# Mutations in a helical minibinder against Myxococcus xanthus FabZ

## The starting design

The starting design is a 63-residue minibinder that lays three helices and a loop against FabZ, the 3-hydroxyacyl-[acyl-carrier-protein] dehydratase of Myxococcus xanthus. All structures and outcomes here come from computation, not experiment.

Target sequence: MDIGEILNLLPHRYPFLLVDRVVEIIPGQKLTAYKNVTINEPFFNGHFPGHPVMPGVLILEALAQATAILAYKSENMDPSRKLTYLMGVDGARFRKPVLPGDRLQLEIEVVRHKGAVWKTKGLATVDGARVAEGEFLATVVDKDADAAESAAS

Starting binder sequence: SMSLEEQFEEYASYFSKDQLKEILKQAIKQAKMGAISLLPLHVKVWSKKFTKEELEEILKEIQ

Computed backbone of the complex, before any changes:
Amino acid sequence: MDIGEILNLLPHRYPFLLVDRVVEIIPGQKLTAYKNVTINEPFFNGHFPGHPVMPGVLILEALAQATAILAYKSENMDPSRKLTYLMGVDGARFRKPVLPGDRLQLEIEVVRHKGAVWKTKGLATVDGARVAEGEFLATVVDKDADAAESAAS
Amino acid sequence: SMSLEEQFEEYASYFSKDQLKEILKQAIKQAKMGAISLLPLHVKVWSKKFTKEELEEILKEIQ
């Protein structure tokens, strides 16, 4: 899955689209994707002067986006009709810094999918080393029913 | 073990206010799209760095 298809699935754009390519999908089970982390990433501006390090919370955001791709492909969801809320992230761990030149691999496994509720386990690696991880809990709702209630955000 | 909100606050402390303003504009625009995302939490935490008047200007610039 190249960037053209990713742009059709995800609404995220610069500077918050953090998935460059999907290399494997097993619908309902797992997804492997990656982001090329370059020196020109916007999140290095100020983080840190002279010492570029990818913020750990943006690694979690990349894992959440990869989870969304897996969910849409597993259920053939229509992003124009469905909203997906992130209910929480548990067990977030940041193990190693991610630097310019790193290929950030994003590994998503479905832990539980029951009705509208998705639970996934996300693991980020660089050169086979674990750099970050977390568990993502999400719920899918109909866009028309929920849009009126969530407008306050 | 810090909450995600505390982690987003710590991350925000590494940016100038001007940098946060530009990033916050994009976070607001994209959070409205409703995908599985931490962007609503980015908006909640980072908007605290701005006055009401500043937030109103940011919202006008997005429209």

On binder helix 1, Leu4 rests against target Val89, while Gln7, Phe8 and Tyr11 gather around target Val57. Helices 2 and 3 both touch target Phe16. The loop between them sets Ile36 against target Ala64, Thr67, Ala68, Leu86 and Ala138, and its neighbor Ser37 hydrogen-bonds to target Glu61.

## Gly34Thr + Ala35Gln

The Gly34Thr + Ala35Gln form of the binder is predicted to grip the target less tightly than the starting design. In the original loop, Gly34 grazes target Thr84 and Ala35 lies against target Pro11. The mutant cannot be placed reliably, so its contacts are unknown, but the loop may lack room for two larger side chains. Neither mutation is kept.

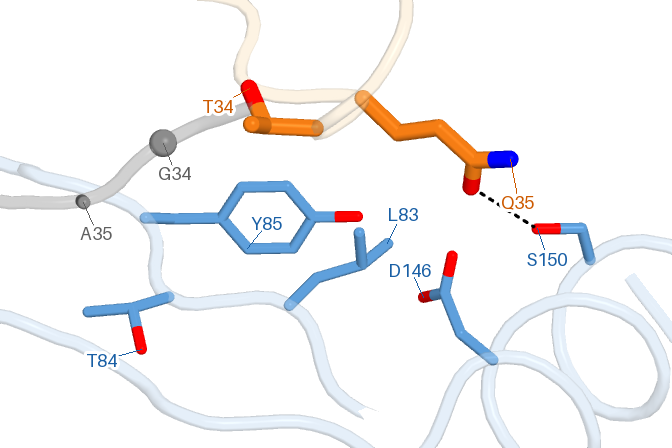
Gly34Thr + Ala35Gln near target Leu83, Thr84 and Tyr85, with old side chains in gray, new ones in orange and target residues in blue. These views use one predicted model apiece and draw its polar contacts as dashes; the description keeps to bonds found in a majority of the models.

## Tyr11Asn + Leu38Tyr

Modelled binding deteriorates after Tyr11Asn + Leu38Tyr. Binder Tyr11 originally covers target Pro55, Val57 and Leu58, and binder Leu38 fits against target Leu60, Glu61 and Leu86. No dependable pose emerges. Asparagine may be too polar for the first patch, or tyrosine too bulky for the second. The starting design stands.

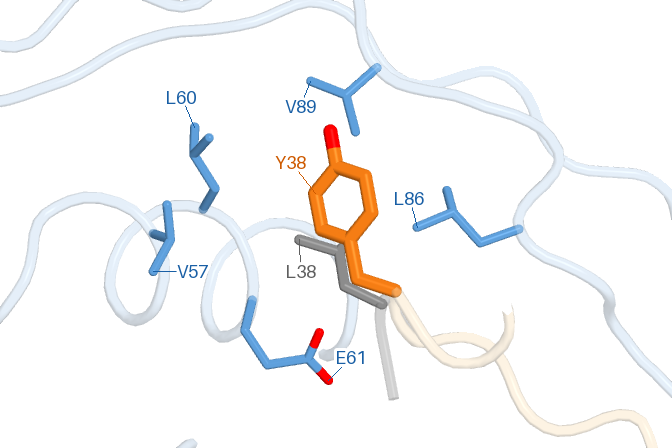
Leu38Tyr with target Val57, Leu60, Glu61, Leu86 and Val89.

## Leu4Phe

If Leu4Phe is made, binding is predicted to be poorer. Binder Leu4 touches Val89 on a target strand, whereas the mutant has no well-defined placement. Both side chains are hydrophobic, which suggests that the size or shape of the ring is the difficulty. Leucine stays.

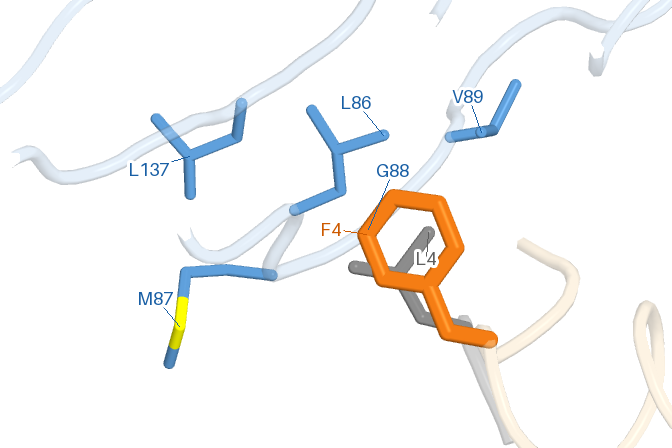
Leu4Phe beside target Leu86, Met87, Gly88 and Val89.

## Phe8Met + Ser37Lys + Leu38Val + His42Ile

This design combines Phe8Met + Ser37Lys + Leu38Val + His42Ile, and computed binding is diminished. Beforehand, binder Phe8 meets target Val57, binder Ser37 and Leu38 engage target Glu61, and binder His42 touches target Phe16. The new arrangement is uncertain. Losing the serine hydrogen bond or shortening the leucine could matter, but the four effects cannot be separated. All are discarded.

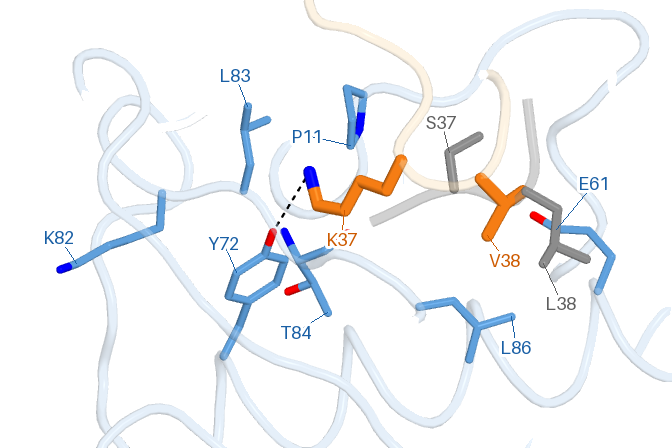
Ser37Lys + Leu38Val with target Pro11, Glu61, Thr84 and Leu86.

## Met33Lys

Met33Lys leaves the design a far stronger binder in the prediction. Like the methionine, Lys33 leans from helix 2 onto target Pro11. Elsewhere, binder Phe15 gains contact with target Phe43, and binder Tyr14 loses its packing against target His47.

Lysine plausibly preserves the nonpolar contact through its carbon chain while offering a charged tip to water, although the contacts alone do not explain so large a gain. This becomes the best design so far.

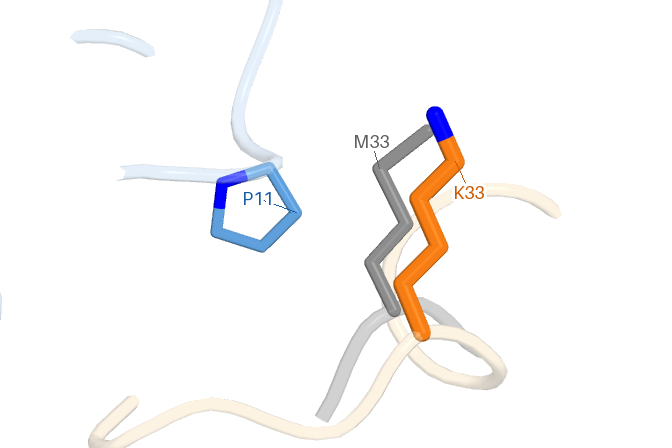
Met33Lys next to target Pro11.

## Tyr11Met + Gln19Glu + Ala35Gly + Leu39Asp

The Tyr11Met + Gln19Glu + Ala35Gly + Leu39Asp form is expected to hold the target far less tightly than the best design so far. In that parent, binder Tyr11 contacts target Phe43, Pro55 and Leu58, and binder Gln19 brushes target Asn45. Binder Ala35 engages target Pro11 and Thr84, and binder Leu39 meets target Phe16.

The mutant yields no trustworthy pose. Removing nonpolar surface while adding two negative charges may be too much at once. The set is dropped.

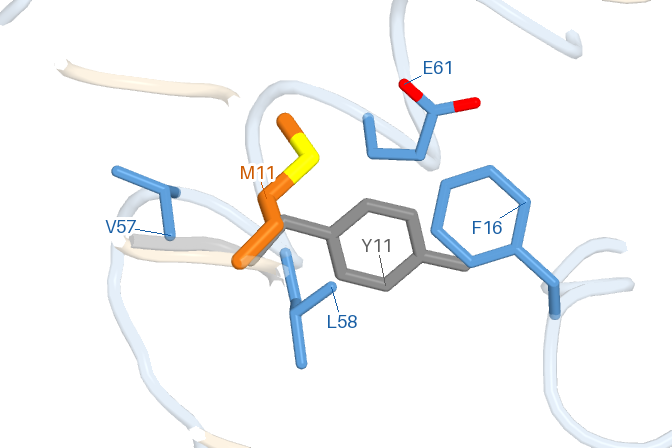
Tyr11Met with target Phe16, Val57, Leu58 and Glu61.

## Ser3Thr + Tyr11Met + Ala35Gly + His42Leu

Predicted binding improves slightly after Ser3Thr + Tyr11Met + Ala35Gly + His42Leu. Binder position 3 makes no lasting contact in either form. Binder Met11 retains target Pro55 and Leu58 but loses Phe43. Binder Gly35 gives up target Pro11 yet keeps a backbone-to-backbone hydrogen bond with target Thr84. Binder Leu42 takes the histidine's place against target Phe16, a reasonable match for a nonpolar ring.

Binder Tyr14 also regains target His47, now with a hydrogen bond, while binder Gln26 leaves target Phe16. No single mutation can be credited, and all four are carried forward.

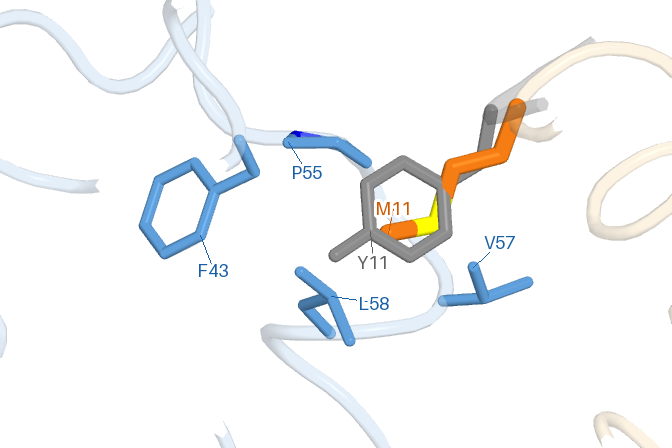
Tyr11Met with target Phe43, Pro55, Val57 and Leu58.

## Gln19Glu + Leu39Asp

If Gln19Glu + Leu39Asp is introduced, modelled binding is probably poorer. Binder residue 19 trades a hydrogen bond to target Asn45 for one to target Tyr14, plus contact with target Pro15. Binder residue 39 leaves target Phe16 and hydrogen-bonds to target His12, but its negative charge lies near that of target Glu61.

The binder shifts, and its Tyr14 loses the hydrogen bond to target His47. The new bonds may not repay the cost of bringing two acids into the interface. The pair is not adopted.

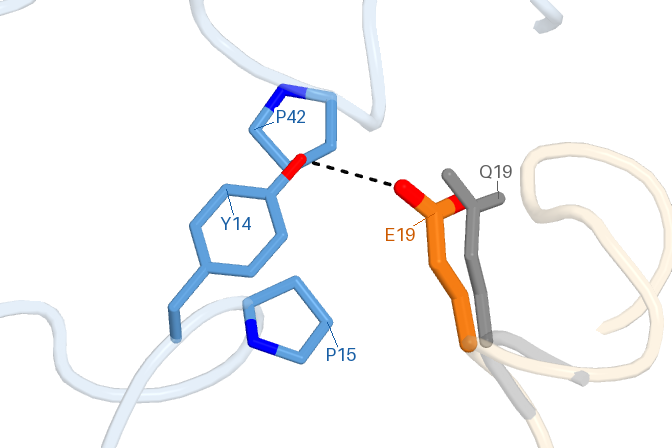
Gln19Glu near target Tyr14, Pro15 and Pro42.

## Tyr14Phe + Lys33Asn + Gly35Glu + Ile36Pro

Here Tyr14Phe + Lys33Asn + Gly35Glu + Ile36Pro is examined, and expected binding is greatly diminished. The mutations remove the hydroxyl of binder Tyr14 beside target His47 and shorten the side chain resting on target Pro11. They also replace the glycine bonded to target Thr84 and the isoleucine lodged against target Thr67, Leu86 and Ala138. Glutamate and proline could distort the loop, but without a reliable pose this remains conjecture. None is retained.

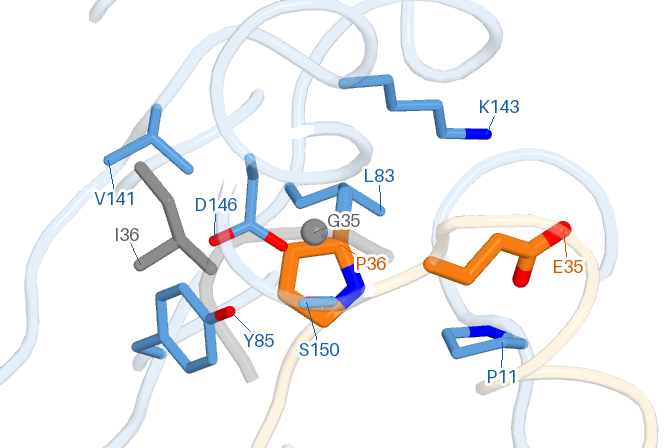
Gly35Glu + Ile36Pro with target Pro11, Leu83, Tyr85 and Val141.

## Ala31Lys + Leu39Asp

Ala31Lys + Leu39Asp gives a stronger predicted binder. Binder position 31 has no persistent target contact before or after. Binder Asp39 again exchanges target Phe16 for a hydrogen bond to target His12, close to the like charge of target Glu61. Binder Met11 moves from target Pro55 to Phe16 and Val57. Binder Tyr14 gains target Phe43 but loses its hydrogen bond to His47, and binder Gln7 leaves target Phe94.

Asp39 probably fares poorly alongside Glu19, so its partner seems to matter. Lys31 might offset the added negative charge, though no target contact shows this. The pair joins the best design so far.

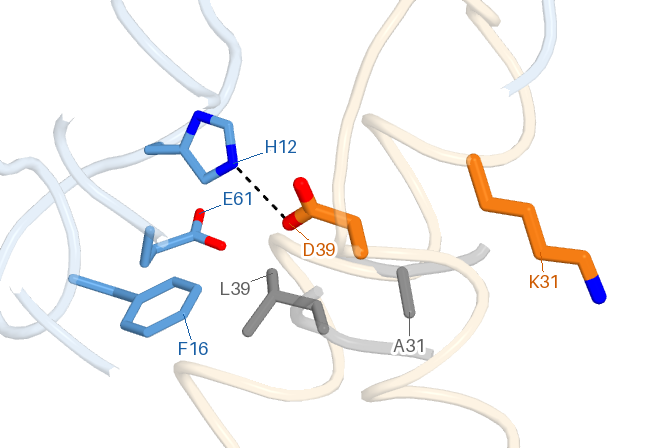
Ala31Lys + Leu39Asp with target His12, Phe16 and Glu61.

## Gly35Lys + Asp39Tyr

The Gly35Lys + Asp39Tyr form is computed to grip far less tightly. Binder Tyr39 hydrogen-bonds to target His12 and Glu61 and touches Phe16, but binder Lys35 loses the backbone bond to target Thr84 and finds no stable replacement. The binder shifts, taking Leu4 off target Val89 and Phe8 off target Val57. The tyrosine's extra contacts apparently cannot compensate, and its bulk may contribute to the displacement. Both mutations are rejected.

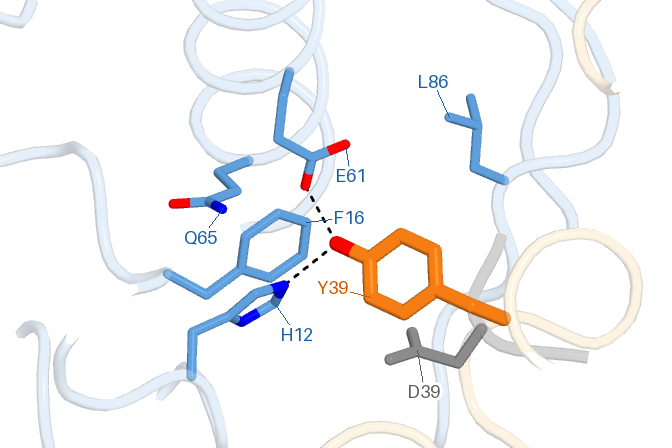
Asp39Tyr with target His12, Phe16, Glu61, Gln65 and Leu86.

## Leu4Thr + Gln19Ile + Gln30Phe + Ile36Val

Modelled binding deteriorates sharply after Leu4Thr + Gln19Ile + Gln30Phe + Ile36Val. In the parent, binder Leu4 and Gln19 touch target Val89 and Pro15, respectively. Binder Gln30 hydrogen-bonds to target Tyr72, and binder Ile36 meets target Thr67, Thr84 and Ala138. The mutant's position is unresolved. Trimming two hydrophobic side chains and removing a hydrogen-bonding amide are possible causes, and the set is left behind.

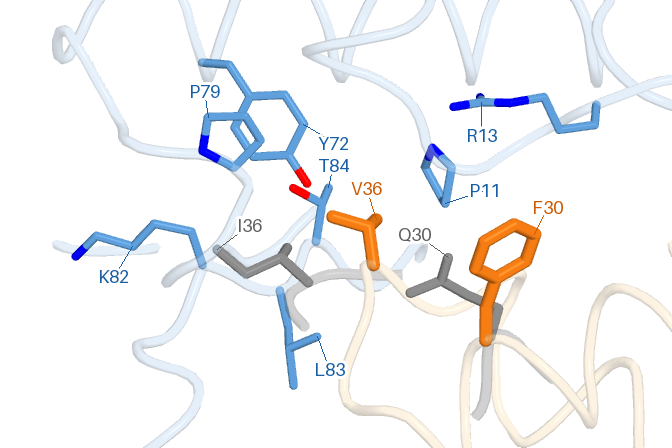
Gln30Phe + Ile36Val with target Pro11, Arg13, Tyr72 and Thr84.

## Gln19Trp + Ile23Met

If Gln19Trp + Ile23Met is made, binding is expected to be far poorer. Both original helix 2 residues lie against target Pro15, and binder Ile23 also reaches target Phe16. No convincing pose is found, perhaps because a bulky ring and a longer chain crowd this surface. The best design so far is unchanged.

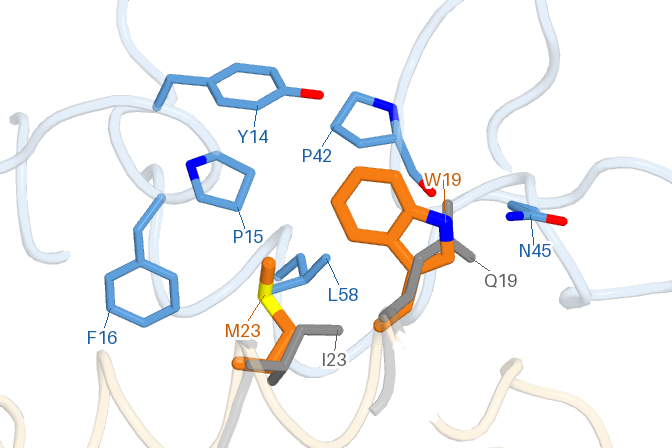
Gln19Trp + Ile23Met near target Tyr14, Pro15, Phe16 and Pro42.

## Leu38Ile + Leu42Ile

Leu38Ile + Leu42Ile leaves a weaker predicted binder. Binder residue 38 abandons target Leu60, Ala64 and Leu86 for Pro11 and His12, while binder residue 42 stays on target Phe16. The pose moves, and helix 1 loses its Leu4 contact with target Val89 and its Phe8 contact with target Val57. Isoleucine branches closer to the backbone than leucine and may fit helix 3 less well. Both leucines remain.

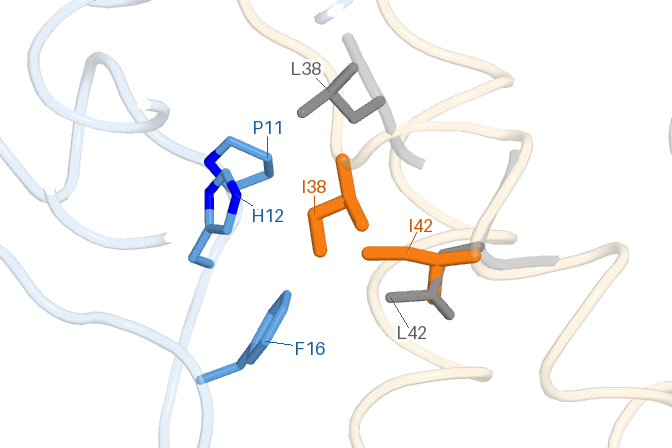
Leu38Ile + Leu42Ile with target Pro11, His12 and Phe16.

## The final design and what the target favors

The best design overall carries Ser3Thr + Tyr11Met + Ala31Lys + Met33Lys + Ala35Gly + Leu39Asp + His42Leu. It is predicted to bind far better than the starting design, with moderate confidence in the modelled interface.

Final binder sequence: SMTLEEQFEEMASYFSKDQLKEILKQAIKQKKKGGISLDPLLVKVWSKKFTKEELEEILKEIQ

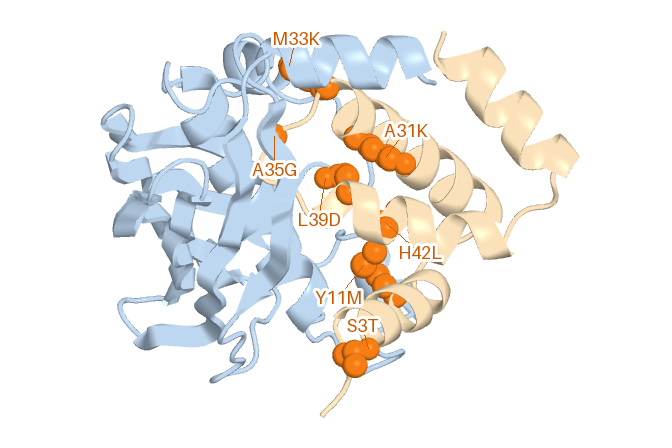
The final complex, with the target in pale blue, the binder in pale orange and the mutated side chains as orange spheres.

The predictions favor a hydrophobic face on helix 1: binder Leu4 on target Val89, binder Phe8 and Met11 around target Val57, and the rings of binder Tyr14 and adjoining Phe15 against target Phe43. Nonpolar Met11, Ile23 and Leu42 of the binder converge on target Phe16.

Nearby, they favor polar side chains. Binder Gln26 hydrogen-bonds to the backbone of target Arg13 and Tyr14, and binder Gln30 to target Tyr72. Binder Lys33, the only gain traced to a single mutation, ends up against target Tyr72 and bonded to the backbone of target Leu9. Binder Asp39 reaches target His12, but is favored only in the design that also adds Lys31.

Around the binder loop, the favored arrangement has small residues at 34 and 35, a backbone bond to target Thr84, and aliphatic Ile36 and Leu38 seated against the target's helix and strands. The predictions argue against phenylalanine at binder position 4. Less directly, because these mutations come in groups, they also argue against bulk at 34 and 35, enlarging 19 and 23 together, and replacing Ile36 or Leu38, even with close chemical relatives.